The site on YtxJ, a bacillithiol system redox-active protein from Flavobacteriales, posed a problem of mixed chemistry. Much of it lay in loops, where serines, histidines and amides were interspersed with charged and nonpolar side chains. A binder had to cover this surface while compensating its polar groups for the water they lost.

Target sequence: MGLFSNKQKTAFPWVKLTSSEQLQELLQSSETKPVLLFKHSTRCSISSMALNRFENQMDPEKATCVYLDLLVYRSLSNEIEALTGVQHQSPQAILISNHKVIYTETHNGISASDILKLI

The starting design was a 90-residue helical minibinder: SARLRRILADAAQALRFARKNFSPRQQREFARALLGALRSGSLEIARRTREFLLRQGRLQDDPEVESTWQFGASVLTQFIRYLAEEAAAQ

A model of the two together, with the target as the first chain:
């Protein structure tokens, strides 16, 4: 069980999205700092691969990085689709600045380096 | 050529997940949906086909199955985008 790997890494500073009220607050905060929504499912190997790759390449100081657990909070993904017009996908990254979607990708297309170029 | 190699690698991976996560019948439905999307130039057909199969109980409402279907559609989108950009660069 990778005990030594746990000692070597600082956990990525995800903000966990768990309510509609929190989603609205995060969207408001996009007026001052970009918000990166990352939809993840722990039972999905494609999603886990994308998450690991993203965590290894993303600078968490450049955006508010928000984690959405799709196993528990699928309804919040539906709210995000209603608010943004971006169809739900799993996994999916959506970058919002000033209430506007400026980047969206899914699966292997999710690229922290591409996101960083936009902000 | 690096971008095309990545698209081809993703296609191979999408095939491996489809073989793992879909029954033979579901693989045929998936292939038919992707072919319809390619012919029409719209991925809406693939999305609606998935929703129809879910409502009919012919596809599981399971995150691995959902992601597998969507990944294949994503690879098709990347390929169409690649071809469009190559055509425009003439």
């Amino acid at each position: 069980m990778g005990l030594f790997s746990n000692k070597q890494k600082t956990a990525f500073p995800w903000v966990k999205l768990t309510s509609s009220e929190q989603l609205q607050e995060l969207l408001q905060s996009s007026e001052t700092k970009p918000v990166l929504l990352f939809k993840h499912s722990t039972r999905c190997s494609i999603s886990s691969m994308a998450l690991n790759r993203f965590e290894n390449q993303m600078d968490p100081e450049k955006a508010t990085c928000v984690y959405l657990d799709l196993l528990v909070y699928r309804s919040l993904s539906n709210e995000i689709e209603a608010l943004t017009g971006v169809q739900h996908q799993s996994p999916q990254a959506i970058l919002i600045s000033n209430h506007k979607v400026i980047y969206t990708e899914t699966h292997n297309g999710i690229s922290a380096s591409d996101i960083l170029k936009l902000i | 050529s690096a971008r095309l190699r990545r698209i081809l690698a993703d296609a191979a991976q999408a095939l491996r997940f489809a073989r793992k996560n879909f029954s033979p019948r579901q693989q045929r439905e998936f292939a038919r949906a992707l072919l319809g999307a390619l012919r029409s130039g719209s991925l809406e057909i693939a999305r609606r086909t998935r929703e129809f199969l879910l409502r009919q109980g012919r596809l599981q409402d399971d995150p691995e199955v959902e992601s597998t279907w969507q990944f294949g559609a994503s690879v098709l989108t990347q390929f169409i985008r690649y071809l469009a950009e190559e055509a425009a660069a003439q």

It met the target mainly through helix 4, with further contacts from helices 1 and 3 and a loop. All structures and outcomes described here were computed, and none was measured experimentally. Each trial was made on, and compared with, the best design so far.

The first trial was F71L, and the variant, modelled in complex with the target, seemed essentially no different as a binder. The phenylalanine, in helix 4, had rested against the target's I46, H107 and N108, with a backbone hydrogen bond to H107. Leucine kept only the packing against H107, while the binder's S67 gained contact with I46, perhaps offsetting the loss. F71 was retained.

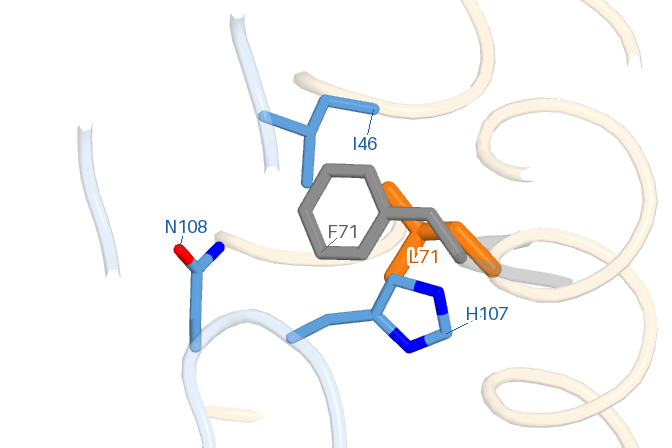
F71L beside the target's I46, H107 and N108, with the old side chain in gray, the new one in orange and target residues in blue. In every panel, a dashed line is a polar contact in that particular model; the text goes by what most predictions agree on, which may be fewer bonds.

For P63M, the prediction was much worse binding. Proline had begun helix 4, lying against the target's R43 and L71, and with methionine the binder could not be placed reliably. Proline suits the first turn of a helix, and its rigidity may have organized this end of the interface. The mutation was discarded.

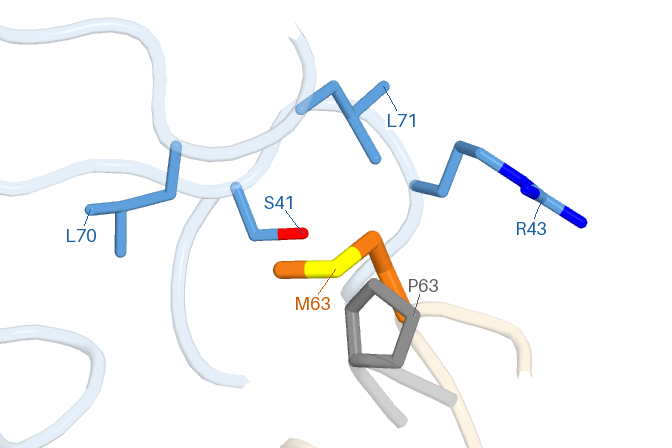
P63M near the target's S41, R43, L70 and L71.

S67E was predicted to improve binding. This helix 4 serine had hydrogen-bonded to the target's S90 backbone and, through its own backbone, to H107. Glutamate reached the hydroxyls of the target's S41, S47 and S90 and the backbone of S47, and packed among C44, I46 and P91. A carboxylate surrounded by hydrogen-bond donors plausibly outweighed the loss of a salt bridge between the binder's D62 and the target's R43. S67E was carried forward.

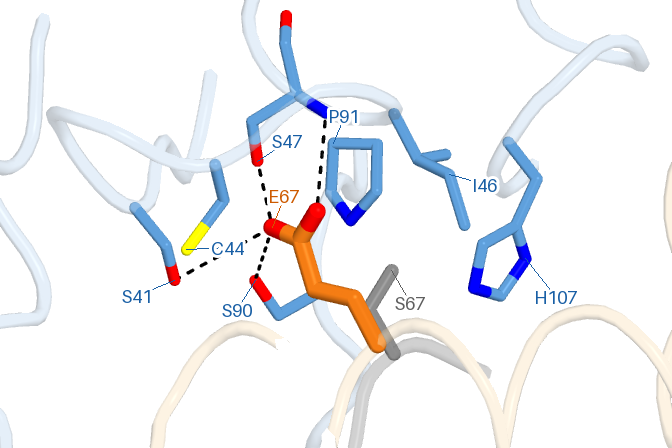
S67E with the target's S41, C44, I46, S47, S90, P91 and H107.

The E66P mutant looked, in the model, like a large step backward. The glutamate had formed a salt bridge with the target's R74 and a hydrogen bond with H88, whereas the variant yielded no trustworthy complex. Proline could supply neither interaction and may also have distorted helix 4, so E66 stayed.

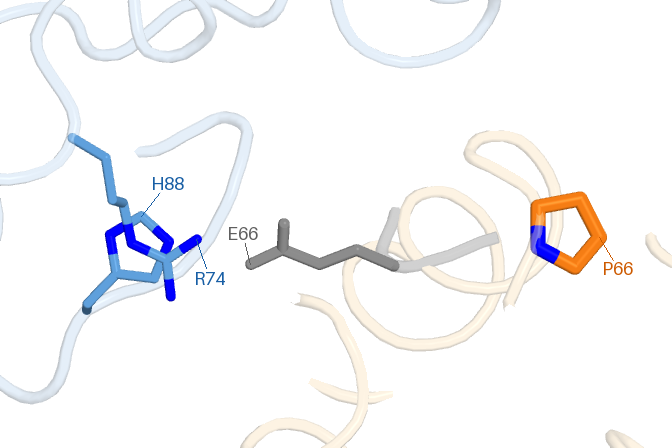
E66P, superimposed on the earlier design's complex, near the target's R74 and H88.

The next trial evaluated E64L, which gave a far looser predicted binder than the best design so far. Early in helix 4, E64 had hydrogen-bonded to both the side chain and the backbone of the target's S45. Leucine preserved only the packing against C44, and the binder's E67 lost its bond to the target's S41. Although the D62 salt bridge returned, it apparently could not replace these polar contacts, and the mutation was dropped.

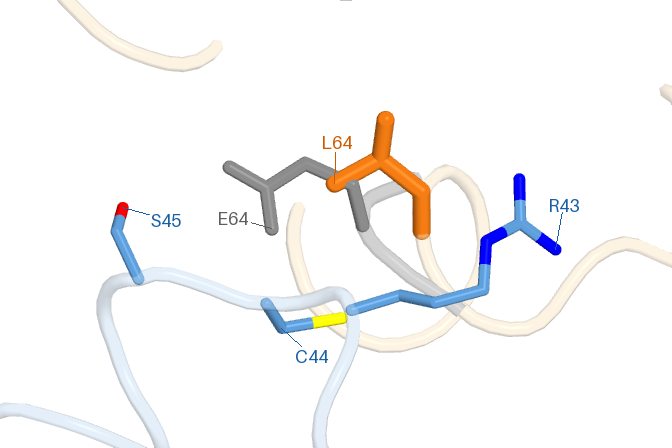
E64L beside the target's R43, C44 and S45.

Modelled with the target, the R50V variant appeared to be a much stronger binder. The arginine, in helix 3, had placed a positive charge near the target's R74. Valine made no persistent contact, so the benefit probably came from relieving repulsion. The interface also shifted: the binder's L54 met the target's Q89 and its Q78 bonded to E105, while a few contacts disappeared, including that of E66 with H88. R50V was kept.

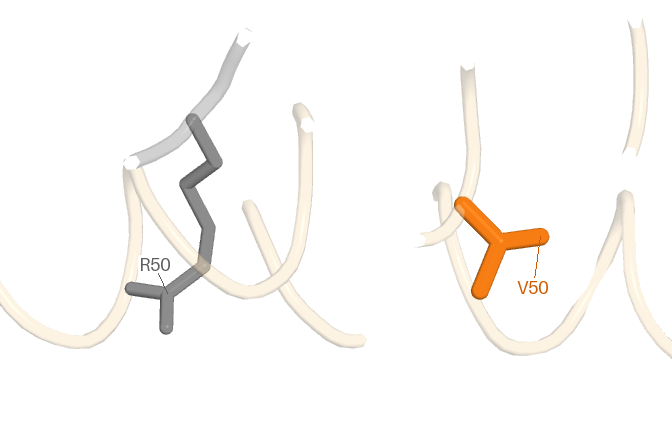
R50V, with the old binder superimposed on the new complex and no target residue close enough to be drawn.

For F17Y, the likely result was worse binding. Both aromatic rings packed from helix 1 against the target's I46, but the binder's P63 lost contact with the target's C44. The contacts offered little explanation, although a hydroxyl may have been unwelcome beside a nonpolar partner. Phenylalanine remained.

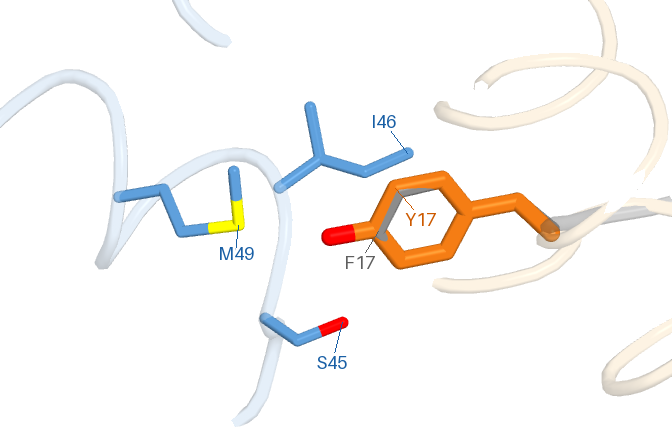
F17Y near the target's S45, I46 and M49.

Q78E was computed to weaken binding. The helix 4 glutamine had hydrogen-bonded to the target's E105, and the mutation set a second negative charge there instead. Exchanging a donor for a repelling group was the probable cause, and the variant was set aside.

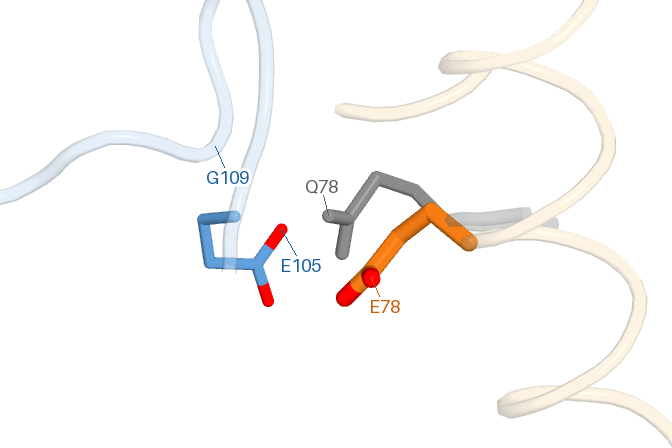
Q78E near the target's E105 and G109.

The E85A mutant looked about equivalent in predicted binding. Neither residue, late in helix 4, engaged the target consistently, which suggested that the position contributed little to recognition. The mutation was not adopted.

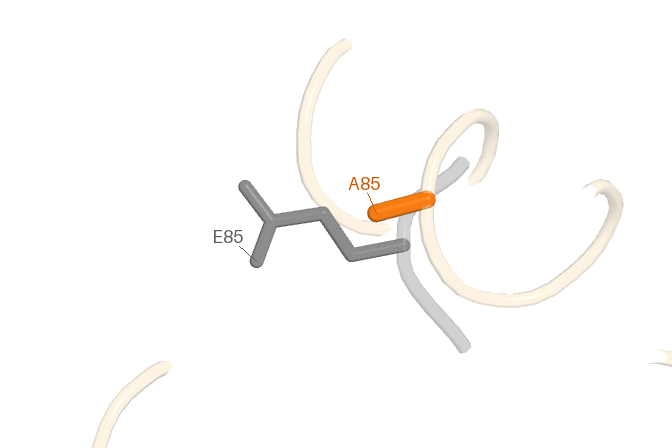
E85A, with no target residue near enough to be drawn.

D10Q and T68Y were evaluated together, and the resulting binder was predicted to be far looser. In helix 1, glutamine preserved the aspartate's hydrogen bond and packing with the target's N108. In helix 4, tyrosine pressed against the target's C44 and I46, where threonine had only grazed I46. However, the binder's Q13 lost its bond to N108, P63 left C44, and E64 lost its bond to the S45 backbone. The larger ring may have displaced its neighbours, but the two effects could not be separated. Neither mutation was kept.

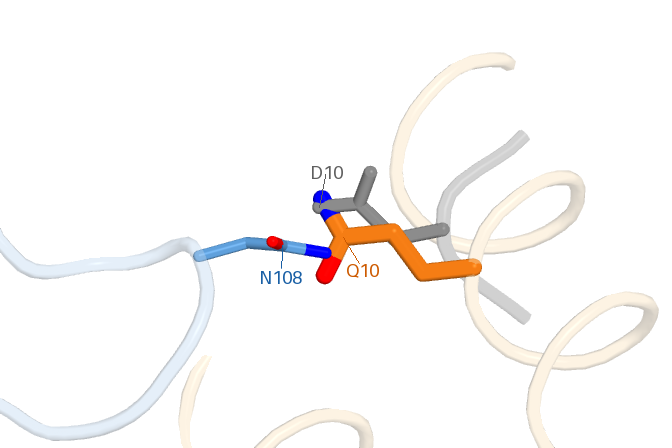
D10Q beside the target's N108.

The F17S variant seemed a weaker binder in the modelled complex. Serine scarcely reached the target's I46, and the binder's P63 and E67 lost contacts with C44 and S41, respectively. Taken with F17Y, this suggested a need for a side chain both large and nonpolar, and F17 again stayed.

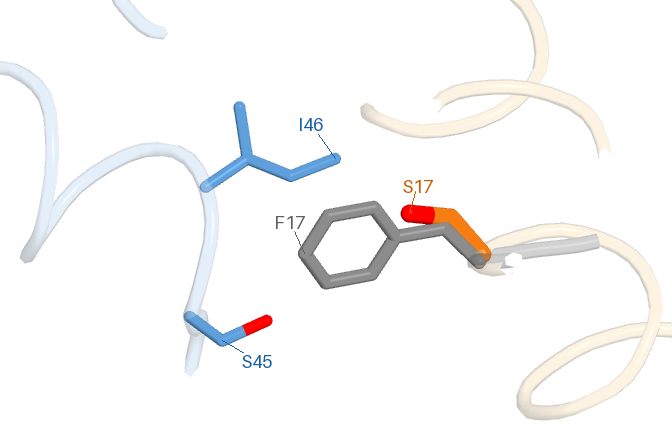
F17S near the target's S45 and I46.

For the pair R58Y and E64K, the prediction was much worse binding. In helix 3, tyrosine packed against the target's H88 and bonded to its backbone, where arginine had only brushed Q87. Lysine gave up the glutamate's bonds to the target's S45 and brought a positive charge near R43. The earlier E64L result made position 64 the likelier cause, although R58Y was never tested alone. Both were discarded.

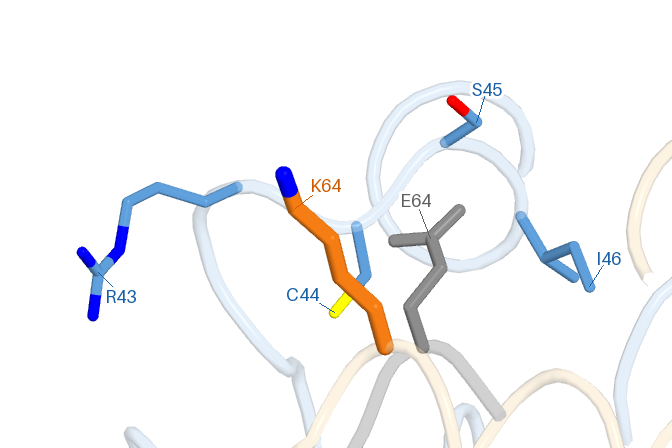
E64K with the target's R43, C44, S45 and I46.

P63T was predicted to weaken binding greatly. Threonine lay against the target's C44 and L71 just as proline had, yet the binder's L54 left Q89, E64 lost the S45 backbone and E67 lost S41. As with methionine, the result suggested that proline mattered for positioning the helix, beyond its own packing. It was retained.

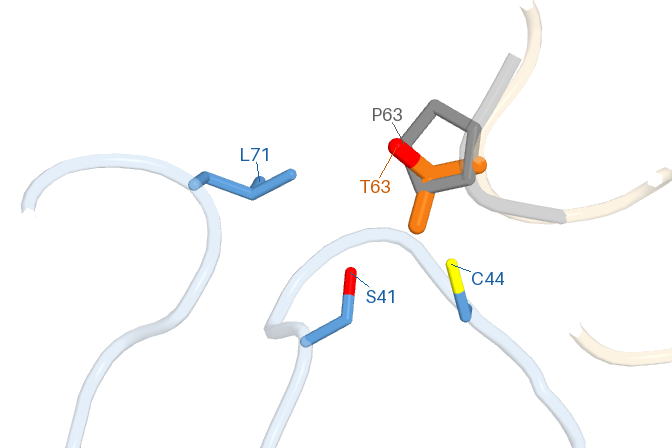
P63T near the target's S41, C44 and L71.

The double mutant R58A and E67M looked like a large step backward in the calculations. No dependable complex emerged. The arginine had made only marginal contact with the target's Q87, whereas the glutamate had bonded to its S41, S47 and S90, a role methionine could not fill. This implicated E67M without isolating it, and neither mutation was carried forward.

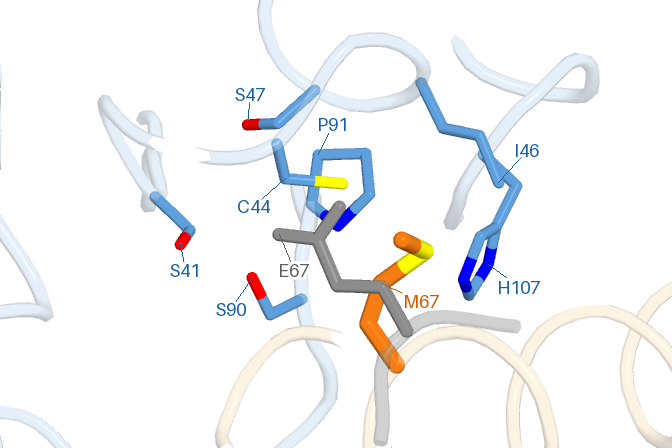
E67M with the target's S41, C44, I46, S47, S90, P91 and H107.

The next trial combined Q70E and Q78H, both in helix 4, and gave a tighter predicted binder than the best design so far. Glutamate maintained the packing against the target's Q89 and the bond to the S90 backbone, while histidine maintained the bond to E105. The binder's E67 exchanged packing on C44 for I46 and S47. A charged acceptor might have bonded more strongly to the backbone, but the largely unchanged contacts did not explain the gain or assign it to either mutation. Both were kept.

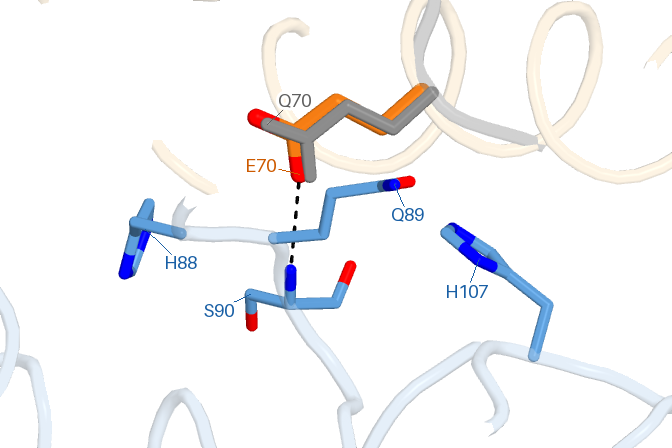
Q70E beside the target's H88, Q89, S90 and H107.

The E66R variant, once modelled, appeared to be a far weaker binder. Its salt bridge with the target's R74 gave way to a close approach of like charges, and the binder's E67 lost contacts with I46, S47 and H107. Together with E66P, this supported a requirement for an acid here, and E66 was retained.

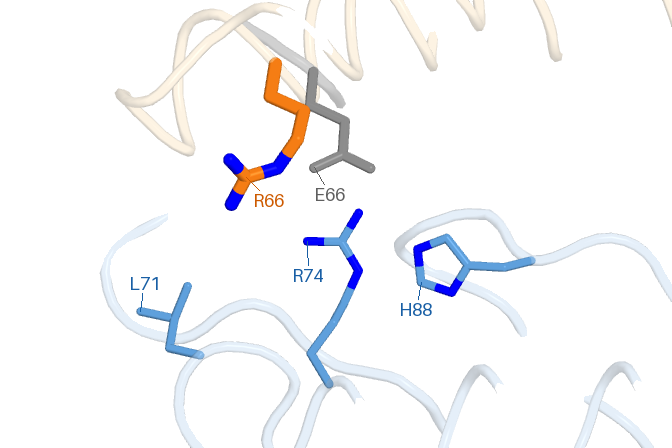
E66R near the target's L71, R74 and H88.

The best design overall carried R50V, S67E, Q70E and Q78H. It was predicted to bind far better than the starting design, through a confidently modelled interface.

Final sequence: SARLRRILADAAQALRFARKNFSPRQQREFARALLGALRSGSLEIARRTVEFLLRQGRLQDDPEVEETWEFGASVLTHFIRYLAEEAAAQ

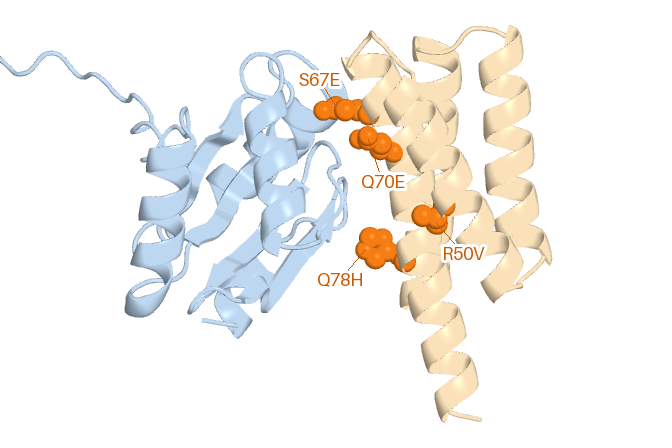
The final complex, with the target in pale blue, the binder in pale orange and side chains that differ from the start as orange spheres.

Overall, the predictions favored a helix beginning with proline at binder position 63 and presenting glutamates to specific target partners: E64 to S45, E66 to R74, and E67 to the cluster of S41, S47 and S90. They also favored phenylalanine at binder position 17 against the target's I46 and, as a pair, glutamate at 70 against the S90 backbone with histidine at 78 facing E105. In the final model, the binder's D10 and Q13 also held the target's N108, its L54 covered Q89, its S74 bonded to T106 and its R81 paired with E105, although none of these was tested individually. Binder position 71 tolerated leucine, and 85 tolerated alanine. The predictions argued against replacing P63, stripping the carboxylates from positions 64, 66 and 67, and placing like charges together, whether arginine at 50 or 66 near the target's R74 or glutamate at 78 near its E105.